# Mutating a minibinder against a DUF4412 domain-containing protein

Target sequence: MKTRYLITLLLLLAMGTGAAAQNAVPDTLLFVFKLHGQTRKYQMCFTQRNDSVVLDWRILRNLRWQKGTYTMTPASLAGGNVLSSLMPEDGRRVVLPGNETAYLISDKAYRELKETRRLAYNCTEYELLDADEQACGYALLHVRDQKEGAEVWILDNPDWPLVWRMRNNPLEINWEVQLLK

Starting binder, 93 residues: SNFSDFSEEEEESIFGDDATEEEDAEWDILQAQAHTKQKMKELRFEKKKLEAAGKGSERIIEINKQLAKKAKILEKLEIALAEVREEIRKLRQ

Predicted complex (target, then binder):
């Protein structure tokens, strides 16, 4: 293949994927948590702050907004291996430990998932399944724990590998992200 | 990146829930259980790695102490959960 055709093809791929990826996932999302017949809806807004990501959360309880923040550090975004079991408390600002992420899969874990079809997160080994679901124009990487059957769906977005859905969670709280349109 | 993109009517429609104080208490207890269970899982995982490497006997002793403390927390949370669930059951009769 001549070099100019390869460069043209790479530019078309980069333009298509890059533009769609940057514009497809809103900063503010609805997280719908379900447990034992109860539903809780958190509005969550992710903001890039230098090399960190700040998650602002809020929930309407008894006609009052409760709100707080979690900060994901550069270390956790690069190489974290635990989705934090967040315990939101009104008015609290928390910097997460360097191994913990909030709803995002770390860059290292995402790359390993894509390269090996395996994800190690929360001390759990997941295997990538074949799936054809999408969200926000991205494929959903569907992984399942072979021991306990927990299932996680992750946006196939290297810049924003957000957990879109959690089911069969052995910790018993499941969730799914929804758009606020 | 702020939360003010919605009118007051849209906020109530989208985000409103009618959970009672007892249902909110149940939710908070369940979240505390999930958090505690996750921390215990992390401690057990670390302990297994240390045992496999034949290292860290002082750390293993500390992990066992923390696991025992968290198990007691889980016992207290189970008691609180059962009490709140009984209150919810009574209110739904």
């Amino acid at each position: 293949m001549k070099t100019r055709y390869l460069i043209t093809l790479l530019l078309l791929l980069a333009m298509g994927t890059g533009a769609a990826a940057q514009n497809a996932v809103p900063d503010t999302l609805l997280f719908v948590f379900k447990l034992h017949g109860q539903t809780r809806k958190y509005q969550m807004c992710f903001t890039q702050r230098n090399d960190s990501v700040v998650l602002d959360w809020r929930i309407l309880r008894n006609l009052r907004w409760q709100k707080g923040t979690y900060t994901m550090t550069p270390a956790s975004l690069a190489g974290g291996n635990v989705l934090s079991s967040l315990m939101p408390e009104d008015g609290r600002r928390v910097v997460l430990p360097g191994n913990e992420t909030a709803y995002l899969i770390s860059d290292k874990a995402y790359r390993e998932l894509k390269e090996t079809r395996r994800l190690a997160y929360n001390c759990t080994e997941y295997e990538l399944l074949d799936a054809d679901e999408q969200a926000c124009g991205y494929a959903l990487l569907h992984v399942r724990d072979q021991k306990e059957g927990a299932e996680v769906w992750i946006l196939d977005n290297p810049d924003w590998p957000l957990v879109w859905r959690m089911r069969n969670n052995p910790l018993e709280i499941n969730w799914e992200v929804q758009l606020l349109k | 990146s702020n939360f003010s993109d919605f009118s007051e009517e849209e906020e109530e429609s989208i985000f409103g829930d009618d959970a009672t104080e007892e249902e909110d208490a149940e939710w908070d207890i369940l979240q505390a259980q999930a958090h505690t269970k996750q921390k215990m899982k992390e401690l057990r995982f670390e302990k297994k790695k240390l045992e496999a490497a034949g290292k860290g006997s002082e750390r293993i002793i500390e992990i066992n102490k923390q696991l025992a403390k968290k198990a007691k927390i889980l016992e207290k949370l189970e008691i609180a959960l059962a009490e709140v669930r009984e209150e919810i059951r009574k209110l739904r009769q």

The site spans the target's strands and neighbouring loops. The binder's opening loop and first helix lie against target Q43, R58 and W65. Its second helix runs past target R40, R61 and L35 toward loops bearing S85 and C123. All structures and mutation effects here are inferred from computational predictions, not measured.

Each candidate is compared with the parent sequence, the best design so far. Mutations are always in the binder, and target residues are labelled as such.

## The second helix and opening loop

Candidate 1 carries E23D and H35M. The backbone of E23 hydrogen-bonds to target Q38 and R40, while H35 bonds to target S85 and touches its neighbour M87. Predicted binding is weaker. M35 still touches both residues but makes no hydrogen bond, and D23 loses the bond to target R40. Either polar loss may contribute.

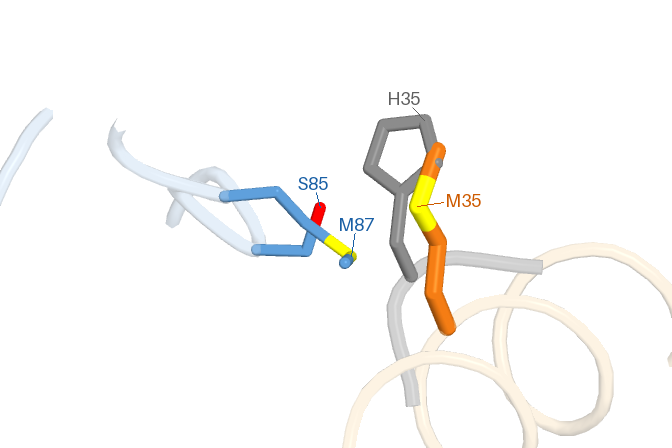
H35M beside target S85 and M87, with the old side chain gray, the new one orange and target residues blue. Throughout, dashed lines are the polar contacts of just the one model drawn; only those that persist from model to model count as bonds in the text.

Candidate 2 pairs D24N with E42M. D24 forms salt bridges with target R40 and R61, and E42 sits against target V82, near the like-charged target E100. Predicted binding is essentially unchanged. N24 hydrogen-bonds to target R40 and N62, and M42 touches target C123. Lost attraction and relieved repulsion may cancel.

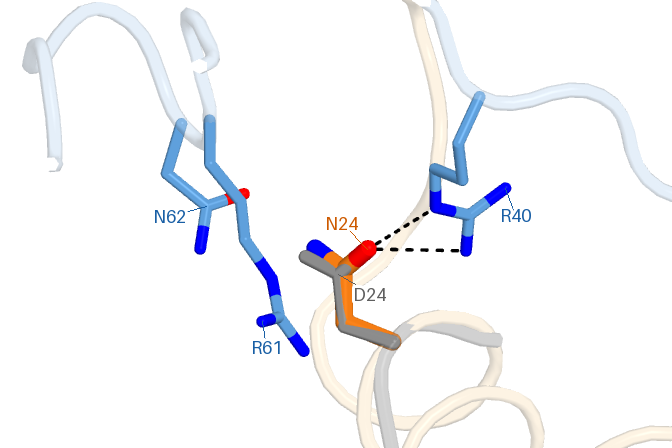
D24N with target R40, R61 and N62.

Candidate 3 combines F3W, F6Y and F15L. F3 lies across target Q43–C45 and D56–R58, F6 touches target L180, and F15 rests on target L30, Q43, W65 and L180. It is predicted to bind about as tightly as the parent sequence. W3 and Y6 find no stable partners, while L15 shifts to target K41 and L60. New hydrogen bonds from D17 to target T39 may compensate.

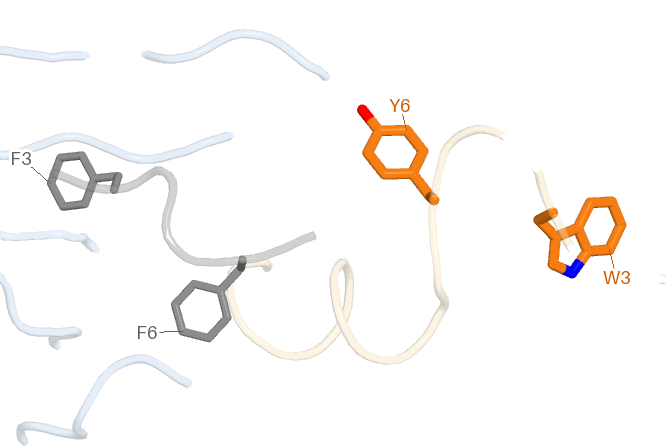
F3W and F6Y, with the old binder overlaid on the new pose.

Candidate 4 introduces D24K, K37D and K39R. D24 pairs with target R40 and R61, K37 touches target L171, and K39 pairs with target E100. The design is predicted to bind far more weakly, and it cannot be placed reliably on the target. Repulsion between K24 and the two arginines is plausible, but that mutation is not tested alone.

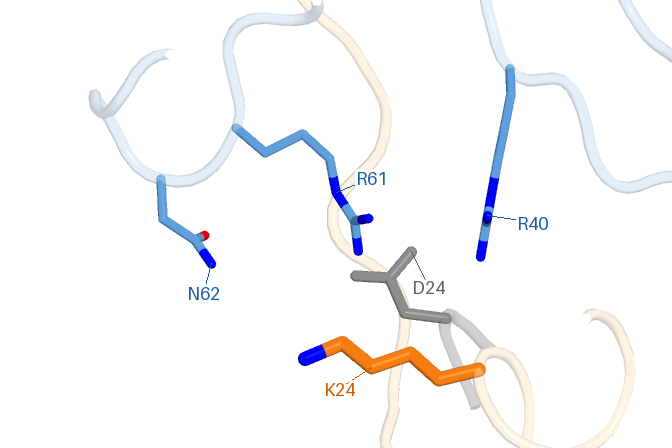
D24K with target R40, R61 and N62.

Candidate 5 joins F3W and F6Y to L30W. F3 covers the strands around target C45, F6 meets target L180, and L30 touches target L35 and H36. Predicted to bind more tightly, it becomes the parent sequence. W3 extends to target T28, Y6 hydrogen-bonds to the backbone of target K181, and W30 keeps leucine's partners. Broader packing and the added bond may help. Candidate 3 differs at both positions 15 and 30, so W30 cannot take sole credit.

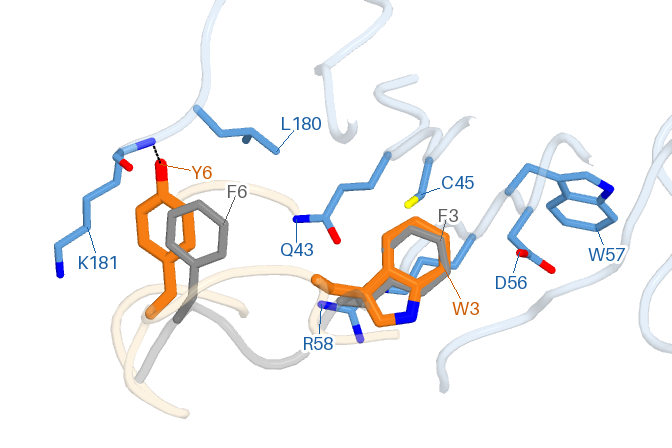
F3W and F6Y with target Q43, C45, D56–R58, L180 and K181.

## The target loops around S85 and C123

Candidate 6 carries H35T, Q38W and K41T. H35 bonds to target S85, Q38 touches target N122, and K41 contacts target C123 and T124. Predicted binding is much weaker. T35 only grazes target S85 and M87, W38 lies on target S85 and L171, and T41 loses the bond to target T124. W27 also loses strand contacts, suggesting that the altered side-chain sizes unsettle the helix.

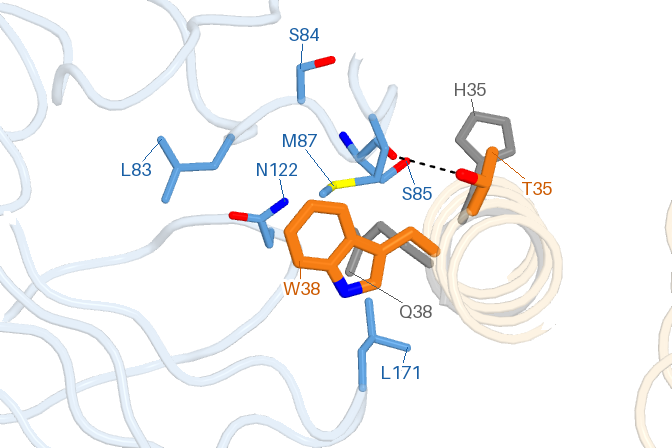
Q38W and H35T with target L83–S85, M87, N122 and L171.

Candidate 7 combines W30K and H35Y. W30 rests on target L35 and H36, and H35 on target S85 and M87. This pair is predicted to bind more weakly. K30 gains a salt bridge to target E172 but leaves target H36, while Y35 keeps the packing without the hydrogen bond. Tyrosine may not reproduce histidine's bonding geometry.

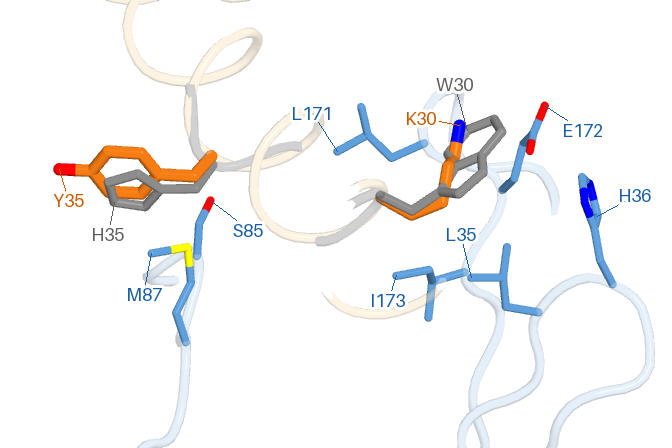
W30K and H35Y with target L35, H36, S85, M87 and E172.

Candidate 8 introduces E42L and R85Q. E42 touches target V82 and C123 near target E100, and R85, in the third helix, hydrogen-bonds to target H36. Predicted binding tightens, and both mutations are kept. L42 rests against target V82, while Q85 has no lasting contact. Removing charge repulsion may help, although E42M brings no net gain alongside D24N.

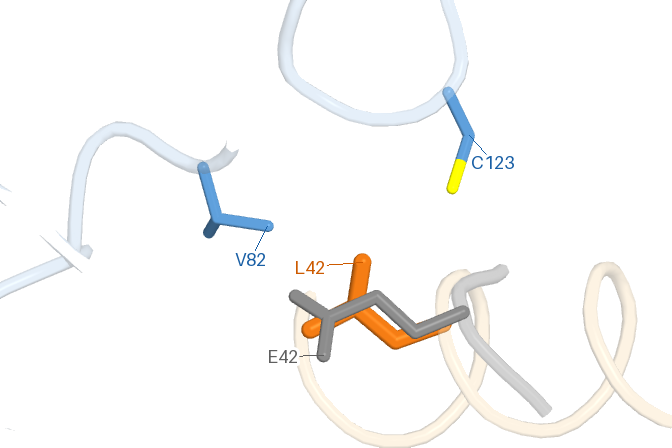
E42L with target V82 and C123.

Candidate 9 carries D28Y, A32Y and Q38L. D28 pairs with target R61, A32 grazes target M87, and Q38 hydrogen-bonds to target L83 and S85. Predicted binding holds level, so the parent sequence stays. Both tyrosines touch target M87, Y28 bonds to target E89, and L38 meets target S85, N122 and L171. The new contacts seem only to offset the polar ones lost.

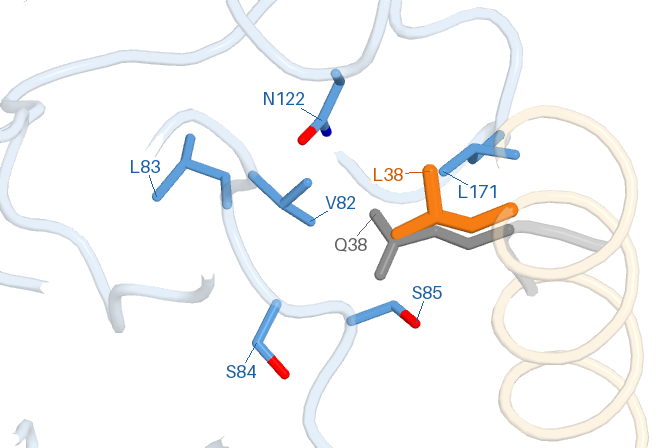
Q38L with target V82–S85, N122 and L171.

## The target strands and flanking loops

Candidate 10 combines Y6M, D17F and W30Y. Y6 bonds to target K181, D17 skims target T39, R40 and L60, and W30 touches target L35, H36 and Q38. It is predicted to bind more weakly. F17 nestles against target R40 and I59–R61, and Y30 bonds to target H36. However, M6 disengages and W3 loses strand contacts, which may outweigh those gains.

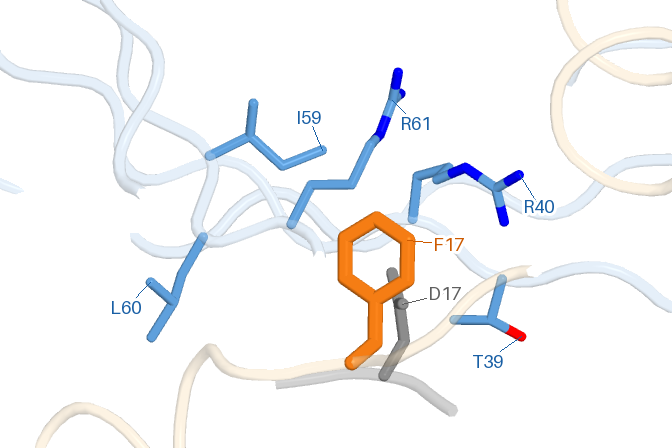
D17F with target T39, R40 and I59–R61.

Candidate 11 introduces D17T, E26H and W27F. D17 has only glancing contacts, E26 bonds to target Q38, and W27 spans target F33–L35 and Q38–R40. Weaker binding is predicted. T17 has no stable partner, H26 keeps the hydrogen bond, and F27 reaches only target F33, L35 and R40. The smaller ring probably fills this surface less well.

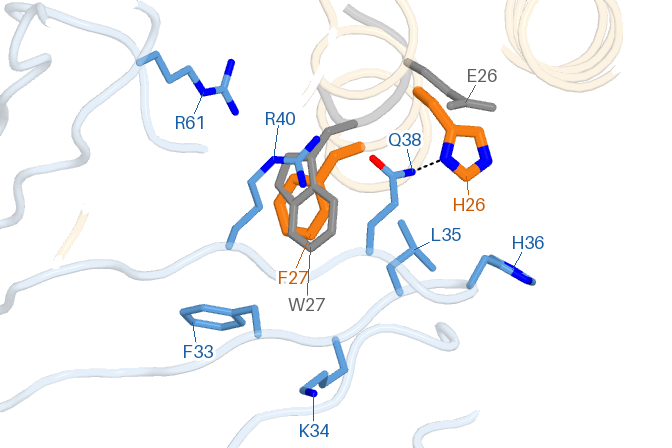
W27F and E26H with target F33–H36, Q38 and R40.

Candidate 12 carries W3F, E12I and W30E. W3 covers the strands around target C45, E12 touches target L63, and W30 lies on target L35, H36 and Q38. Predicted binding scarcely changes. F3 retains only target Q43 and R58, I12 keeps its partner, and E30 hydrogen-bonds to target H36, perhaps compensating for lost packing.

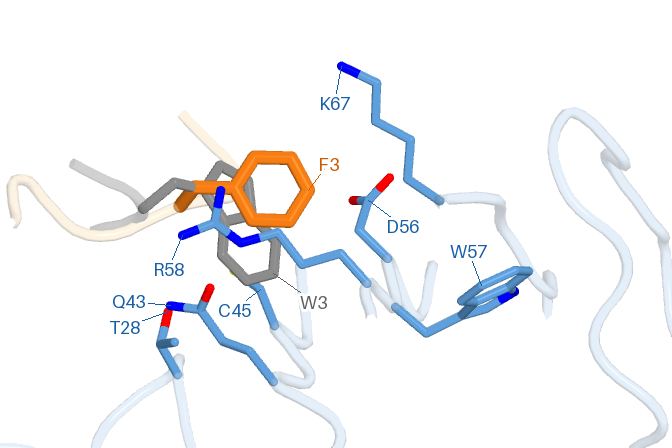
W3F with target T28, Q43, C45 and D56–R58.

Candidate 13 pairs N2K with K41W. N2 brushes target T28 and C45, and K41 hydrogen-bonds to target N122 and T124. The design is predicted to bind more tightly and becomes the parent sequence. K2 forms a salt bridge with target D56, touches target C45 and bonds through its backbone to target T28. W41 lies on target C123. Charge pairing, aromatic packing or both could explain the gain.

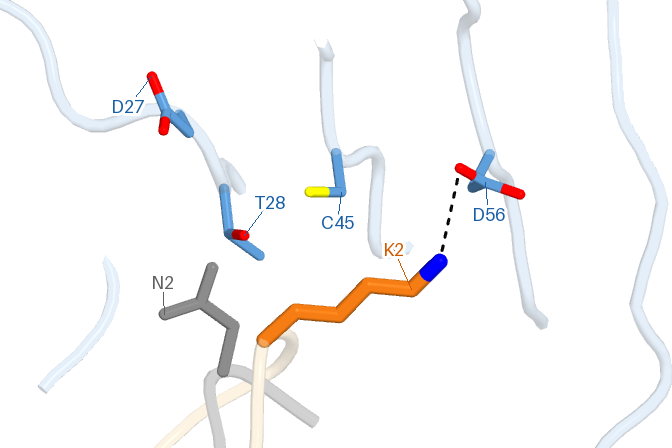
N2K with target D27, T28, C45 and D56.

Candidate 14 combines W27Y and K37V. W27 spans target F33–L35 and Q38–R40, whereas K37 hardly reaches target L171. Predicted binding is far weaker. The binder adopts a different pose, with Y27 at target Q66 and D90 and V37 at target I173. This suggests that tryptophan's broad ring helps seat the helix.

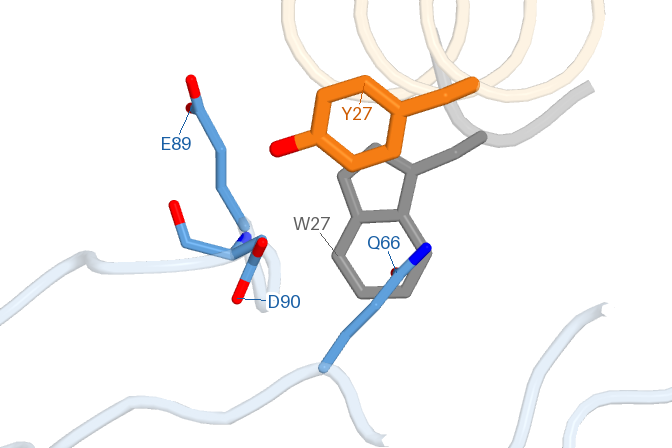
W27Y with target Q66, E89 and D90, the old binder overlaid on the new pose.

Candidate 15 introduces E10H, E26D and F45I. E10 forms a salt bridge with target K181, E26 bonds to target Q38, and F45 touches target C123. It is predicted to bind more weakly. D26 and I45 keep those partners, but H10 disengages and Y6 loses packing against target L180 and K181. A looser hold on the target's C-terminus may be responsible.

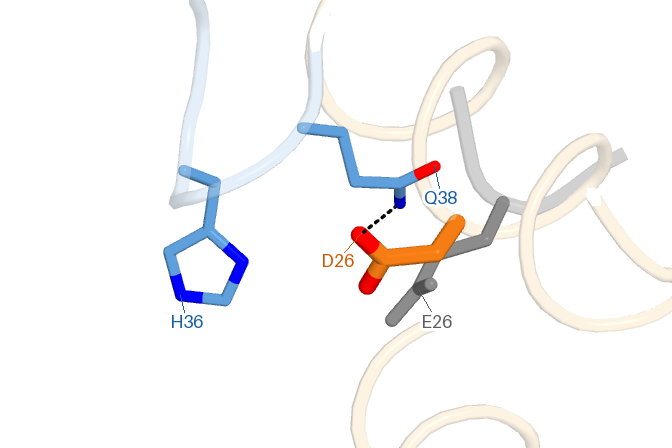
E26D with target H36 and Q38.

## The whole interface

The best design is candidate 13, which carries N2K, F3W, F6Y, L30W, K41W, E42L and R85Q. It is predicted to bind far more tightly than the starting binder.

Final sequence: SKWSDYSEEEEESIFGDDATEEEDAEWDIWQAQAHTKQKMWLLRFEKKKLEAAGKGSERIIEINKQLAKKAKILEKLEIALAEVQEEIRKLRQ

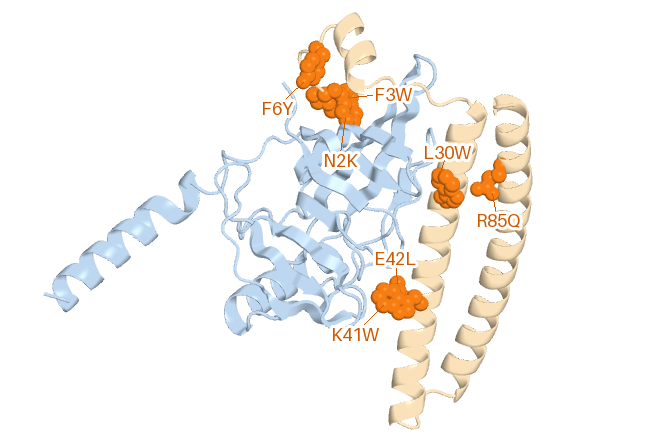
The final complex, with the target pale blue, the binder pale orange and mutated side chains as orange spheres.

Because mutations arrive in groups, preferences at single positions remain inferences. Along the strands, the predictions favor tryptophan at binder position 27, lysine at 2 beside target D56, and aromatics at 3 and 6, with E10 near target K181. F15 supplies hydrophobic packing, and D24 and D28 complement the target's arginines, although each can be replaced in some combination. Position 30 accommodates tryptophan or glutamate.

Along the loops, the predictions favor histidine at 35 bonding to the backbone of target S85, tryptophan at 41 against target C123, and leucine at 42 against target V82. They disfavor combinations that shrink W27, replace H35, put positive charge at 24 or loosen the opening loop, even when new contacts appear elsewhere.